Q: The target is an XRE family transcriptional regulator from Pseudomonadota, possibly one domain of it: MRIDARYLKQLRRYRGLSQERLSDGCIDAGHYVSLSSIKRAEAGKCILYRTAGNLARYFNISVESLMGKDD

The starting nanobody, numbered sequentially: QVQLQESGGGLVQAGGSLRLSCAASGSIISKNNPGWYRQAPGKQRELVAAISPAGNTVYANSVKGRFTISRDNAANTVYLQMNSLKPEDTAVYYCNVERQIGPGRFYNYWGQGTQVTVSS

Structure prediction before any mutation:
Amino acid sequence: MRIDARYLKQLRRYRGLSQERLSDGCIDAGHYVSLSSIKRAEAGKCILYRTAGNLARYFNISVESLMGKDD
Amino acid sequence: QVQLQESGGGLVQAGGSLRLSCAASGSIISKNNPGWYRQAPGKQRELVAAISPAGNTVYANSVKGRFTISRDNAANTVYLQMNSLKPEDTAVYYCNVERQIGPGRFYNYWGQGTQVTVSS
Repeated sequence: MRIDARYLKQLRRYRGLSQERLSDGCIDAGHYVSLSSIKRAEAGKCILYRTAGNLARYFNISVESLMGKDD
Repeated sequence: QVQLQESGGGLVQAGGSLRLSCAASGSIISKNNPGWYRQAPGKQRELVAAISPAGNTVYANSVKGRFTISRDNAANTVYLQMNSLKPEDTAVYYCNVERQIGPGRFYNYWGQGTQVTVSS
């Protein structure tokens, strides 16, 4: 699945996180997301639904919000 | 104990404006990432807006250009100015403060929520 890469960058950058720090933070919070998955997502490439779900849990938002399908 | 109290919700007609306020106990607004989330019936909670200590902001795509987050550090208060309201903005709005507790690790404080209802 594809997520909104620009929005993901905004969510990460507003917190002052590198891609590596984001991956480490996800893993430490129990929401496994690899660095390679973050790099793929921010490059506009497909990632696993489970990976998108773990990102959404880390950011306290829905997967739909990450896909750019906000109301 | 950290406590967050939202106010400013209510009923408003489409096209109208509301300003939400969130007063925090302690000096946590200036040092952390305050923000607003919302949850409509039958939907999952969504980020609306957030602001960092440096003043960097993030907005949901659905509210960009209509909503503005701001803060008053001296008053330990964060605001959400909501203009050009639409019925789709109807939800319970929650104040949130995200506190960094380590590299990439955050603790979240949540308010009780305030209802915003936008009638057509």

A: All structures and binding changes here are computed predictions, not observations.

Q: The first step is P53V+A54G, in the binder's CDR2, where neither residue keeps contact with the target. What happens?

A: The modelled interface is essentially unchanged. The replacements make no lasting contact either, and the starting design remains the incumbent.

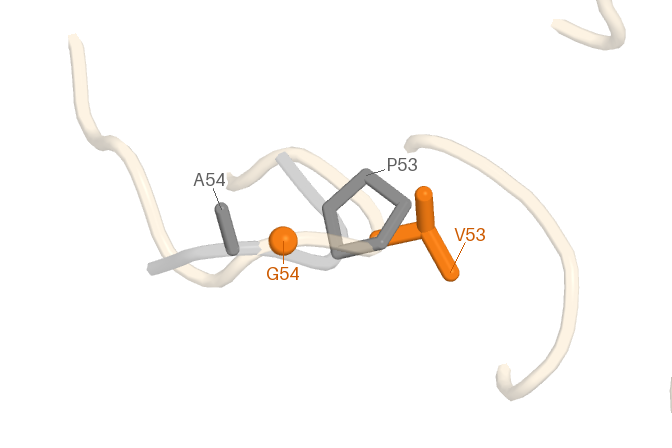
P53V+A54G, with no target residue near enough to draw; close-ups show old side chains gray, new ones orange and target residues blue. Only one of the repeated predictions is pictured each time, with dashes for its possible hydrogen bonds; the discussion ignores those that don't recur across predictions.

Q: And Y59I+N108Y? Binder Y59, in CDR2, grazes target Y7, and N108, in CDR3, grazes target N60.

A: The modelled interface deteriorates, so both are dropped. I59 skims target Y7 and Q10, and Y108 skims R15, Y58 and N60. Such faint contacts don't explain the loss.

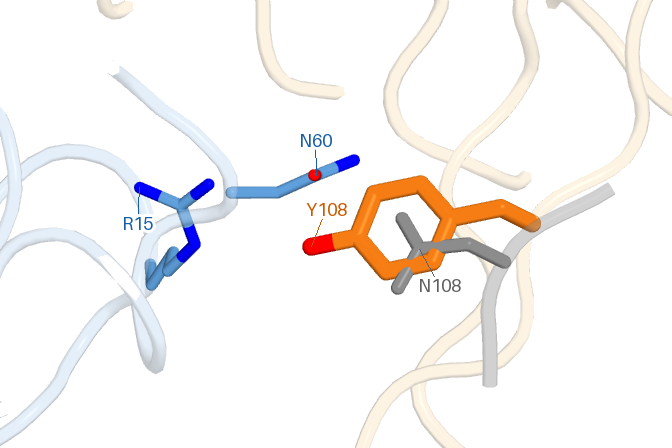
N108Y with target R15 and N60.

Q: In V58A+P103S, CDR2's V58 rests against target Y7, Q10 and Y14, and CDR3's P103 against target R21. The result?

A: The modelled interface holds level, and the incumbent stays. A58 loses Y7 and S103 makes only glancing contacts, but binder Y59 gains a backbone hydrogen bond to target Q10, perhaps compensating.

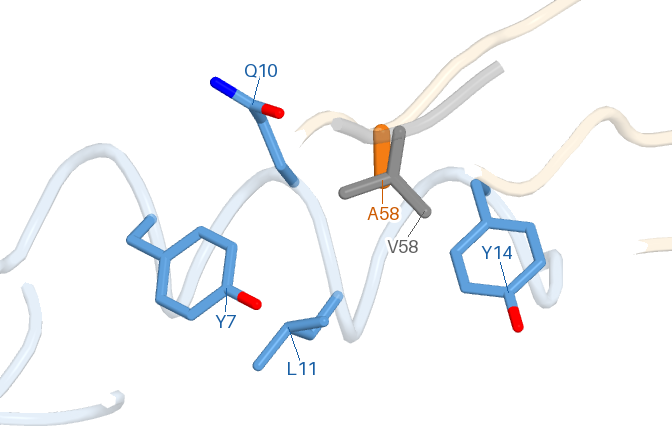
V58A with target Y7, Q10, L11 and Y14.

Q: What about A50I+G104H? A50, in CDR2, lies against target Y14; G104, in CDR3, makes a backbone hydrogen bond to target Y58.

A: This pair is discarded, as the modelled interface deteriorates. Both contacts persist, and H104 also meets target R21, D24 and G25 and hydrogen-bonds to D28. However, binder N61 loses its hydrogen bond to target D4. Added bulk at either position may shift the binder.

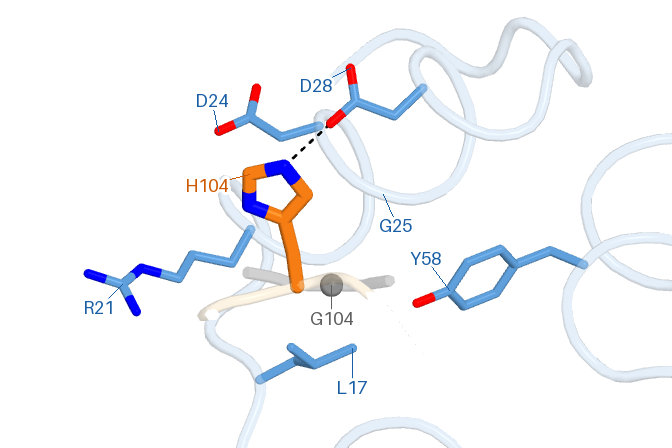
G104H with target L17, R21, D24, G25, D28 and Y58.

Q: Next is Y59H+R105M. Binder Y59 brushes target Y7, while CDR3's R105 lies along target D28 and hydrogen-bonds to its backbone.

A: Little changes in the modelled interface, and neither edit is kept. H59 stays peripheral. M105 loses the hydrogen bond but still touches D28, suggesting that a long side chain can serve without a charge.

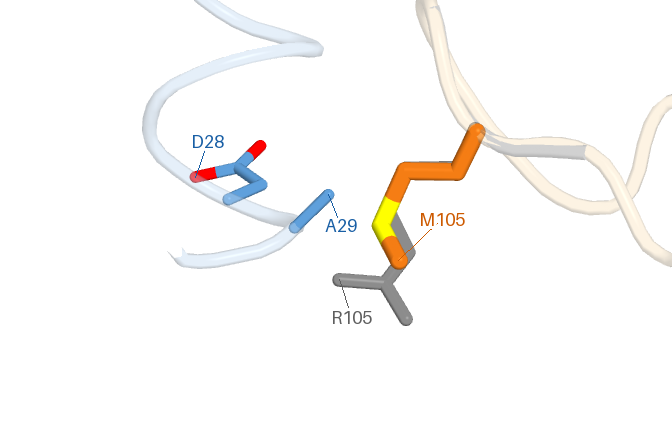
R105M with target D28 and A29.

Q: How does I51T+A54G+N56G fare? Within CDR2, I51 and N56 lightly touch target Y14, and A54 has no stable partner.

A: The modelled interface improves, making this the incumbent. Contacts stay much the same and don't explain the gain. Glycines might let the loop settle more comfortably, but no single edit can be credited.

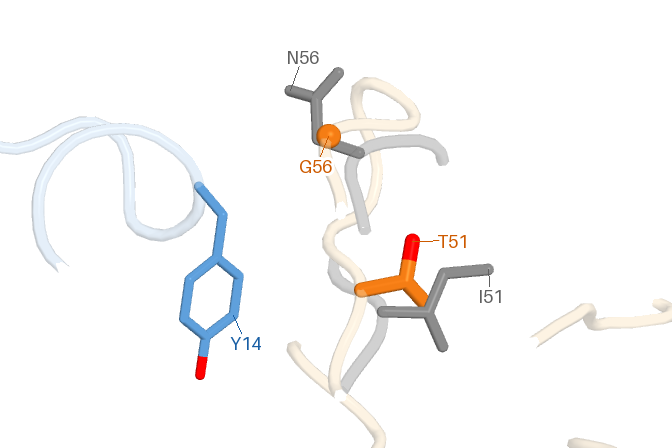
I51T+N56G with target Y14.

Q: Take T57L+V58T. Binder T57 skims target Y14, and V58 sits against target Y7, Q10 and Y14.

A: The modelled interface deteriorates, and the incumbent stands. L57 still only skims Y14, while T58 loses Y7 and Q10. A hydroxyl in place of a methyl may suit this partly aromatic patch poorly, though T57L could contribute.

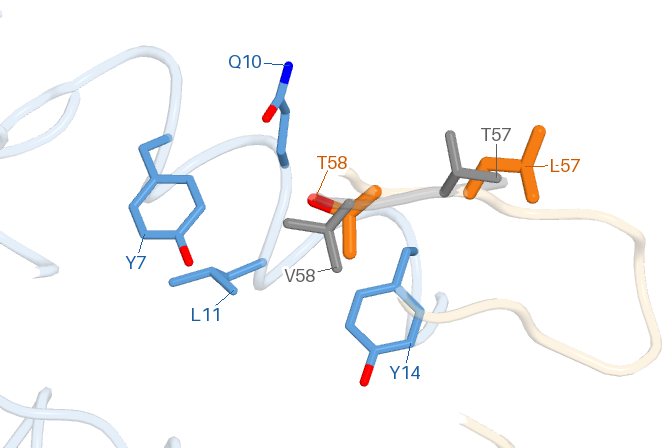
T57L+V58T with target Y7, Q10, L11 and Y14.

Q: What does N33S+E98D do? CDR1's N33 contacts target Y14; CDR3's E98 lies against target R15 and forms a salt bridge with it.

A: The modelled interface deteriorates sharply, so neither carries forward. S33 keeps Y14 and D98 keeps the salt bridge, but the packing between 98 and R15 goes. Binder P103 also loses target R21, and F106 loses L17. The shorter aspartate may pull CDR3 out of place to reach its partner.

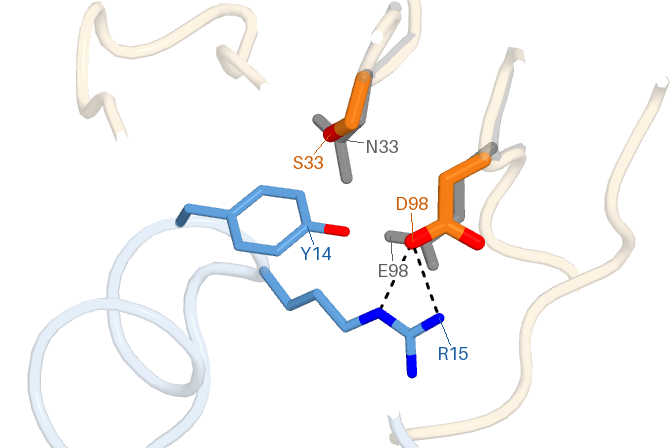
N33S+E98D with target Y14 and R15.

Q: And S52K+E98G? S52, in CDR2, now just brushes target Y14, and binder E98 pairs with target R15.

A: A steep deterioration of the modelled interface rules this out, and the binder cannot be placed reliably. Glycine cannot form the salt bridge, and lysine may bring unwelcome bulk and positive charge near R15.

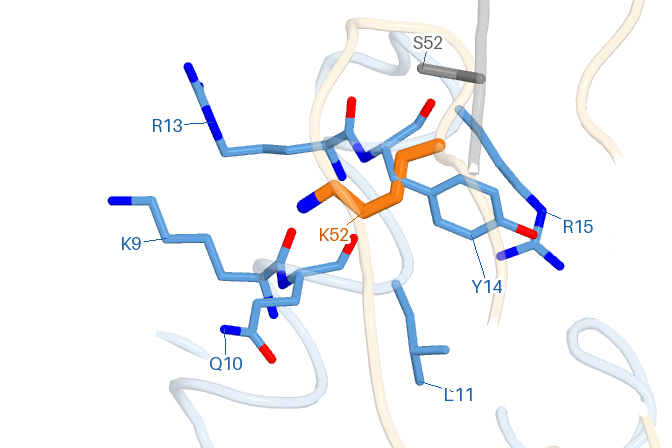
S52K laid onto the incumbent's pose, with target K9, Q10, L11, R13, Y14 and R15.

Q: N33T+A50F changes two binder residues that lean on target Y14. What follows?

A: The modelled interface deteriorates badly, and both are abandoned. F50 reaches target L11, Y14 and R15, while T33 loses steady contact. The ring may wedge into a space better suited to alanine, although N33T could share the blame.

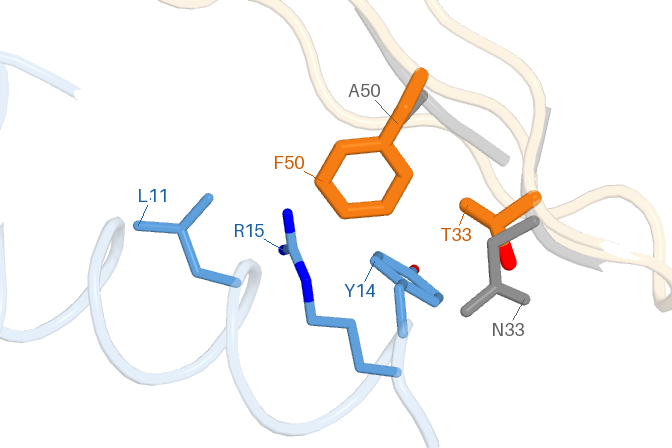
N33T+A50F with target L11, Y14 and R15.

Q: Consider Y59G+N108S, where the binder's residues only graze target Y7 and N60, respectively.

A: The modelled interface comes out about even, leaving the incumbent in place. Both contacts stay marginal, so neither original side chain seems essential.

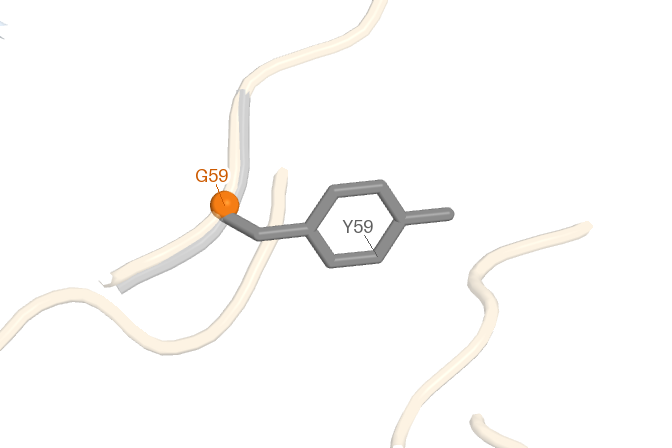
Y59G, with no target residue near enough to draw.

Q: What of T57V+E98W+N108H? Binder T57 and N108 brush target Y14 and N60, and E98 holds the salt bridge to R15.

A: The modelled interface deteriorates severely, with no trustworthy pose, and all three are dropped. Tryptophan is bulky and uncharged. Each replacement of E98 accompanies a large loss, which implicates it, though none is tested alone.

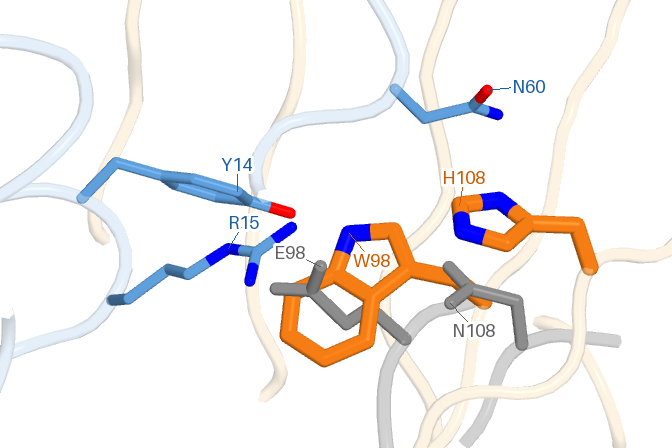
E98W+N108H with target Y14, R15 and N60.

Q: In S52G+P53V, binder S52 skims target Y14, and P53 has no lasting contact. How does it compare?

A: It becomes the incumbent, because the modelled interface improves. V53 forms a backbone-to-backbone hydrogen bond with Y14, which G52 still skims. That seems to outweigh lost packing of binder N33, Y37 and E98 against target Y14, N60 and R15, respectively. Unlike proline, valine has a backbone NH to donate. Yet P53V brought no gain in the first step, so it may need the glycine at 52 or the other loop edits.

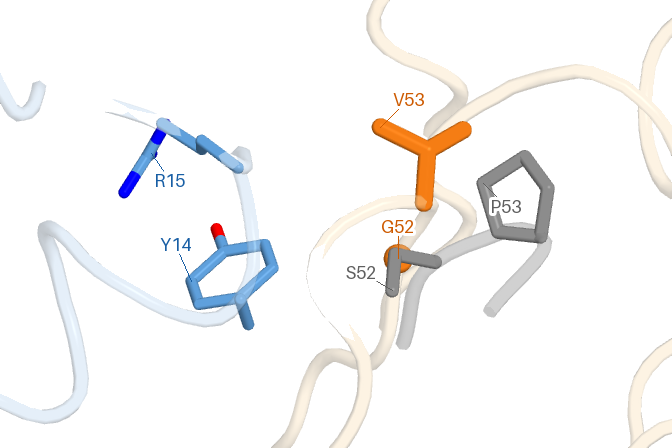
S52G+P53V with target Y14 and R15.

Q: And A50V+G52S+G104N? Binder A50 rests on target Y14, G52 grazes it, and G104's backbone bonds to target Y58.

A: The incumbent stays, since the modelled interface deteriorates greatly and the pose becomes uncertain. All three edits enlarge small residues, so crowding is plausible, but their effects cannot be separated.

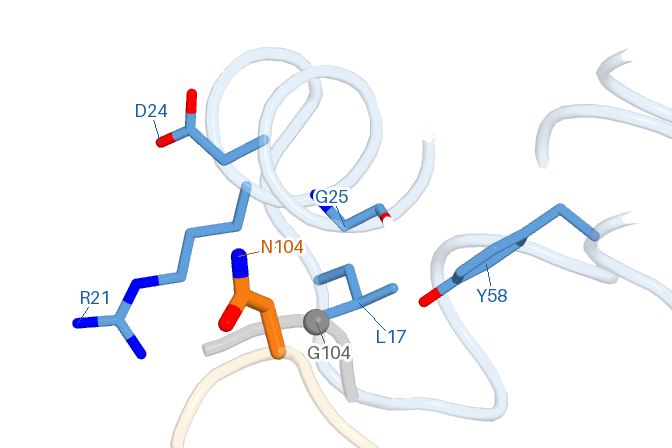
G104N with target L17, R21, D24, G25 and Y58.

Q: What happens with V58I+G104A? Binder V58 now touches target Y7, Q10, L11 and Y14, and G104 has its backbone bond to target Y58.

A: The modelled interface deteriorates heavily, and neither is retained. I58 loses Y14, while A104 keeps its bond and meets target R21. Binder T51 and G52 gain backbone hydrogen bonds to Y14, and E98 regains its packing against R15, but R105 loses target D28 and F106 loses L17. Even slight extra bulk may tilt the binder and loosen CDR3.

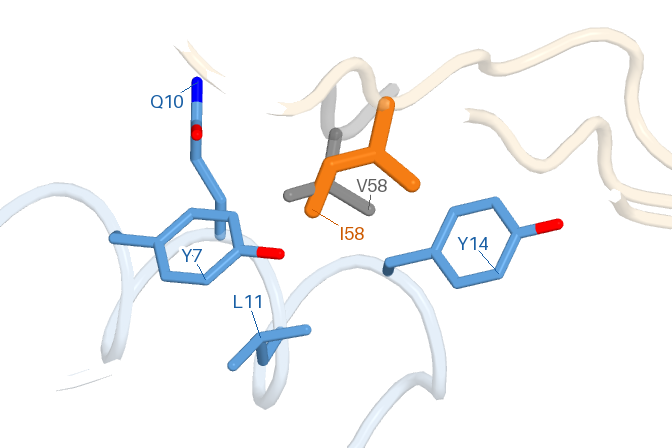
V58I with target Y7, Q10, L11 and Y14.

Q: How about G55Y+T57R, in CDR2? G55 brushes target R13 and Y14, and T57 brushes target Q10.

A: The modelled interface improves, and this takes over as the incumbent. Y55 makes backbone-to-backbone hydrogen bonds with R13 and Y14, R57 has no steady partner, and binder N33 now rests against target R15. The gain may come from how the loop meets the end of this target helix, though neither edit is isolated.

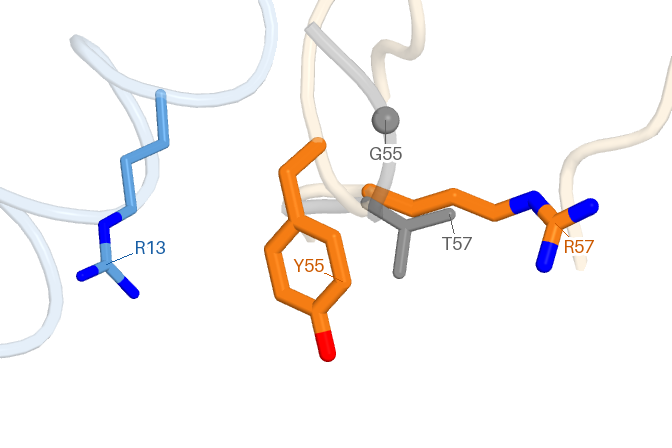
G55Y+T57R with target R13.

Q: Which design is best overall?

A: That last one, whose modelled interface improves greatly on the start and is predicted with confidence. It carries I51T+S52G+P53V+A54G+G55Y+N56G+T57R, all in CDR2: QVQLQESGGGLVQAGGSLRLSCAASGSIISKNNPGWYRQAPGKQRELVAATGVGYGRVYANSVKGRFTISRDNAANTVYLQMNSLKPEDTAVYYCNVERQIGPGRFYNYWGQGTQVTVSS

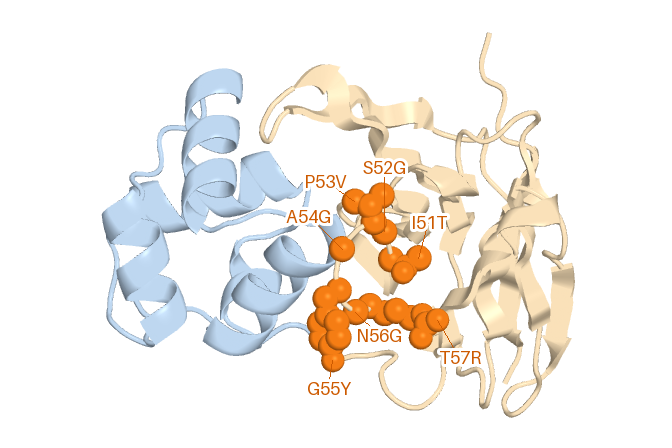
The final complex, target pale blue and binder pale orange, with side chains that differ from the start as orange spheres.

Q: What does this target want from a binder?

A: The predictions favor a CDR2 whose backbone at 53 to 55 hydrogen-bonds to the backbone of target R13 and Y14, here with glycines at 52, 54 and 56. They favor a small alanine at binder 50 against Y14, and a compact nonpolar residue at 58 against target Y7, Q10, L11 and Y14.

In CDR3, they favor glutamate at 98 for target R15, glycine at 104 with its backbone bond to target Y58, and a long side chain at 105 against D28. F106, never varied, covers target R15 and L17. Binder 59 looks comparatively tolerant, and framework E46 remains close to the like-charged target D70, an untested possible weakness.

The predictions argue against replacing E98, even with aspartate, enlarging 50 or 104, or making 58 bulkier or polar. These remain inferences, because every step combines edits.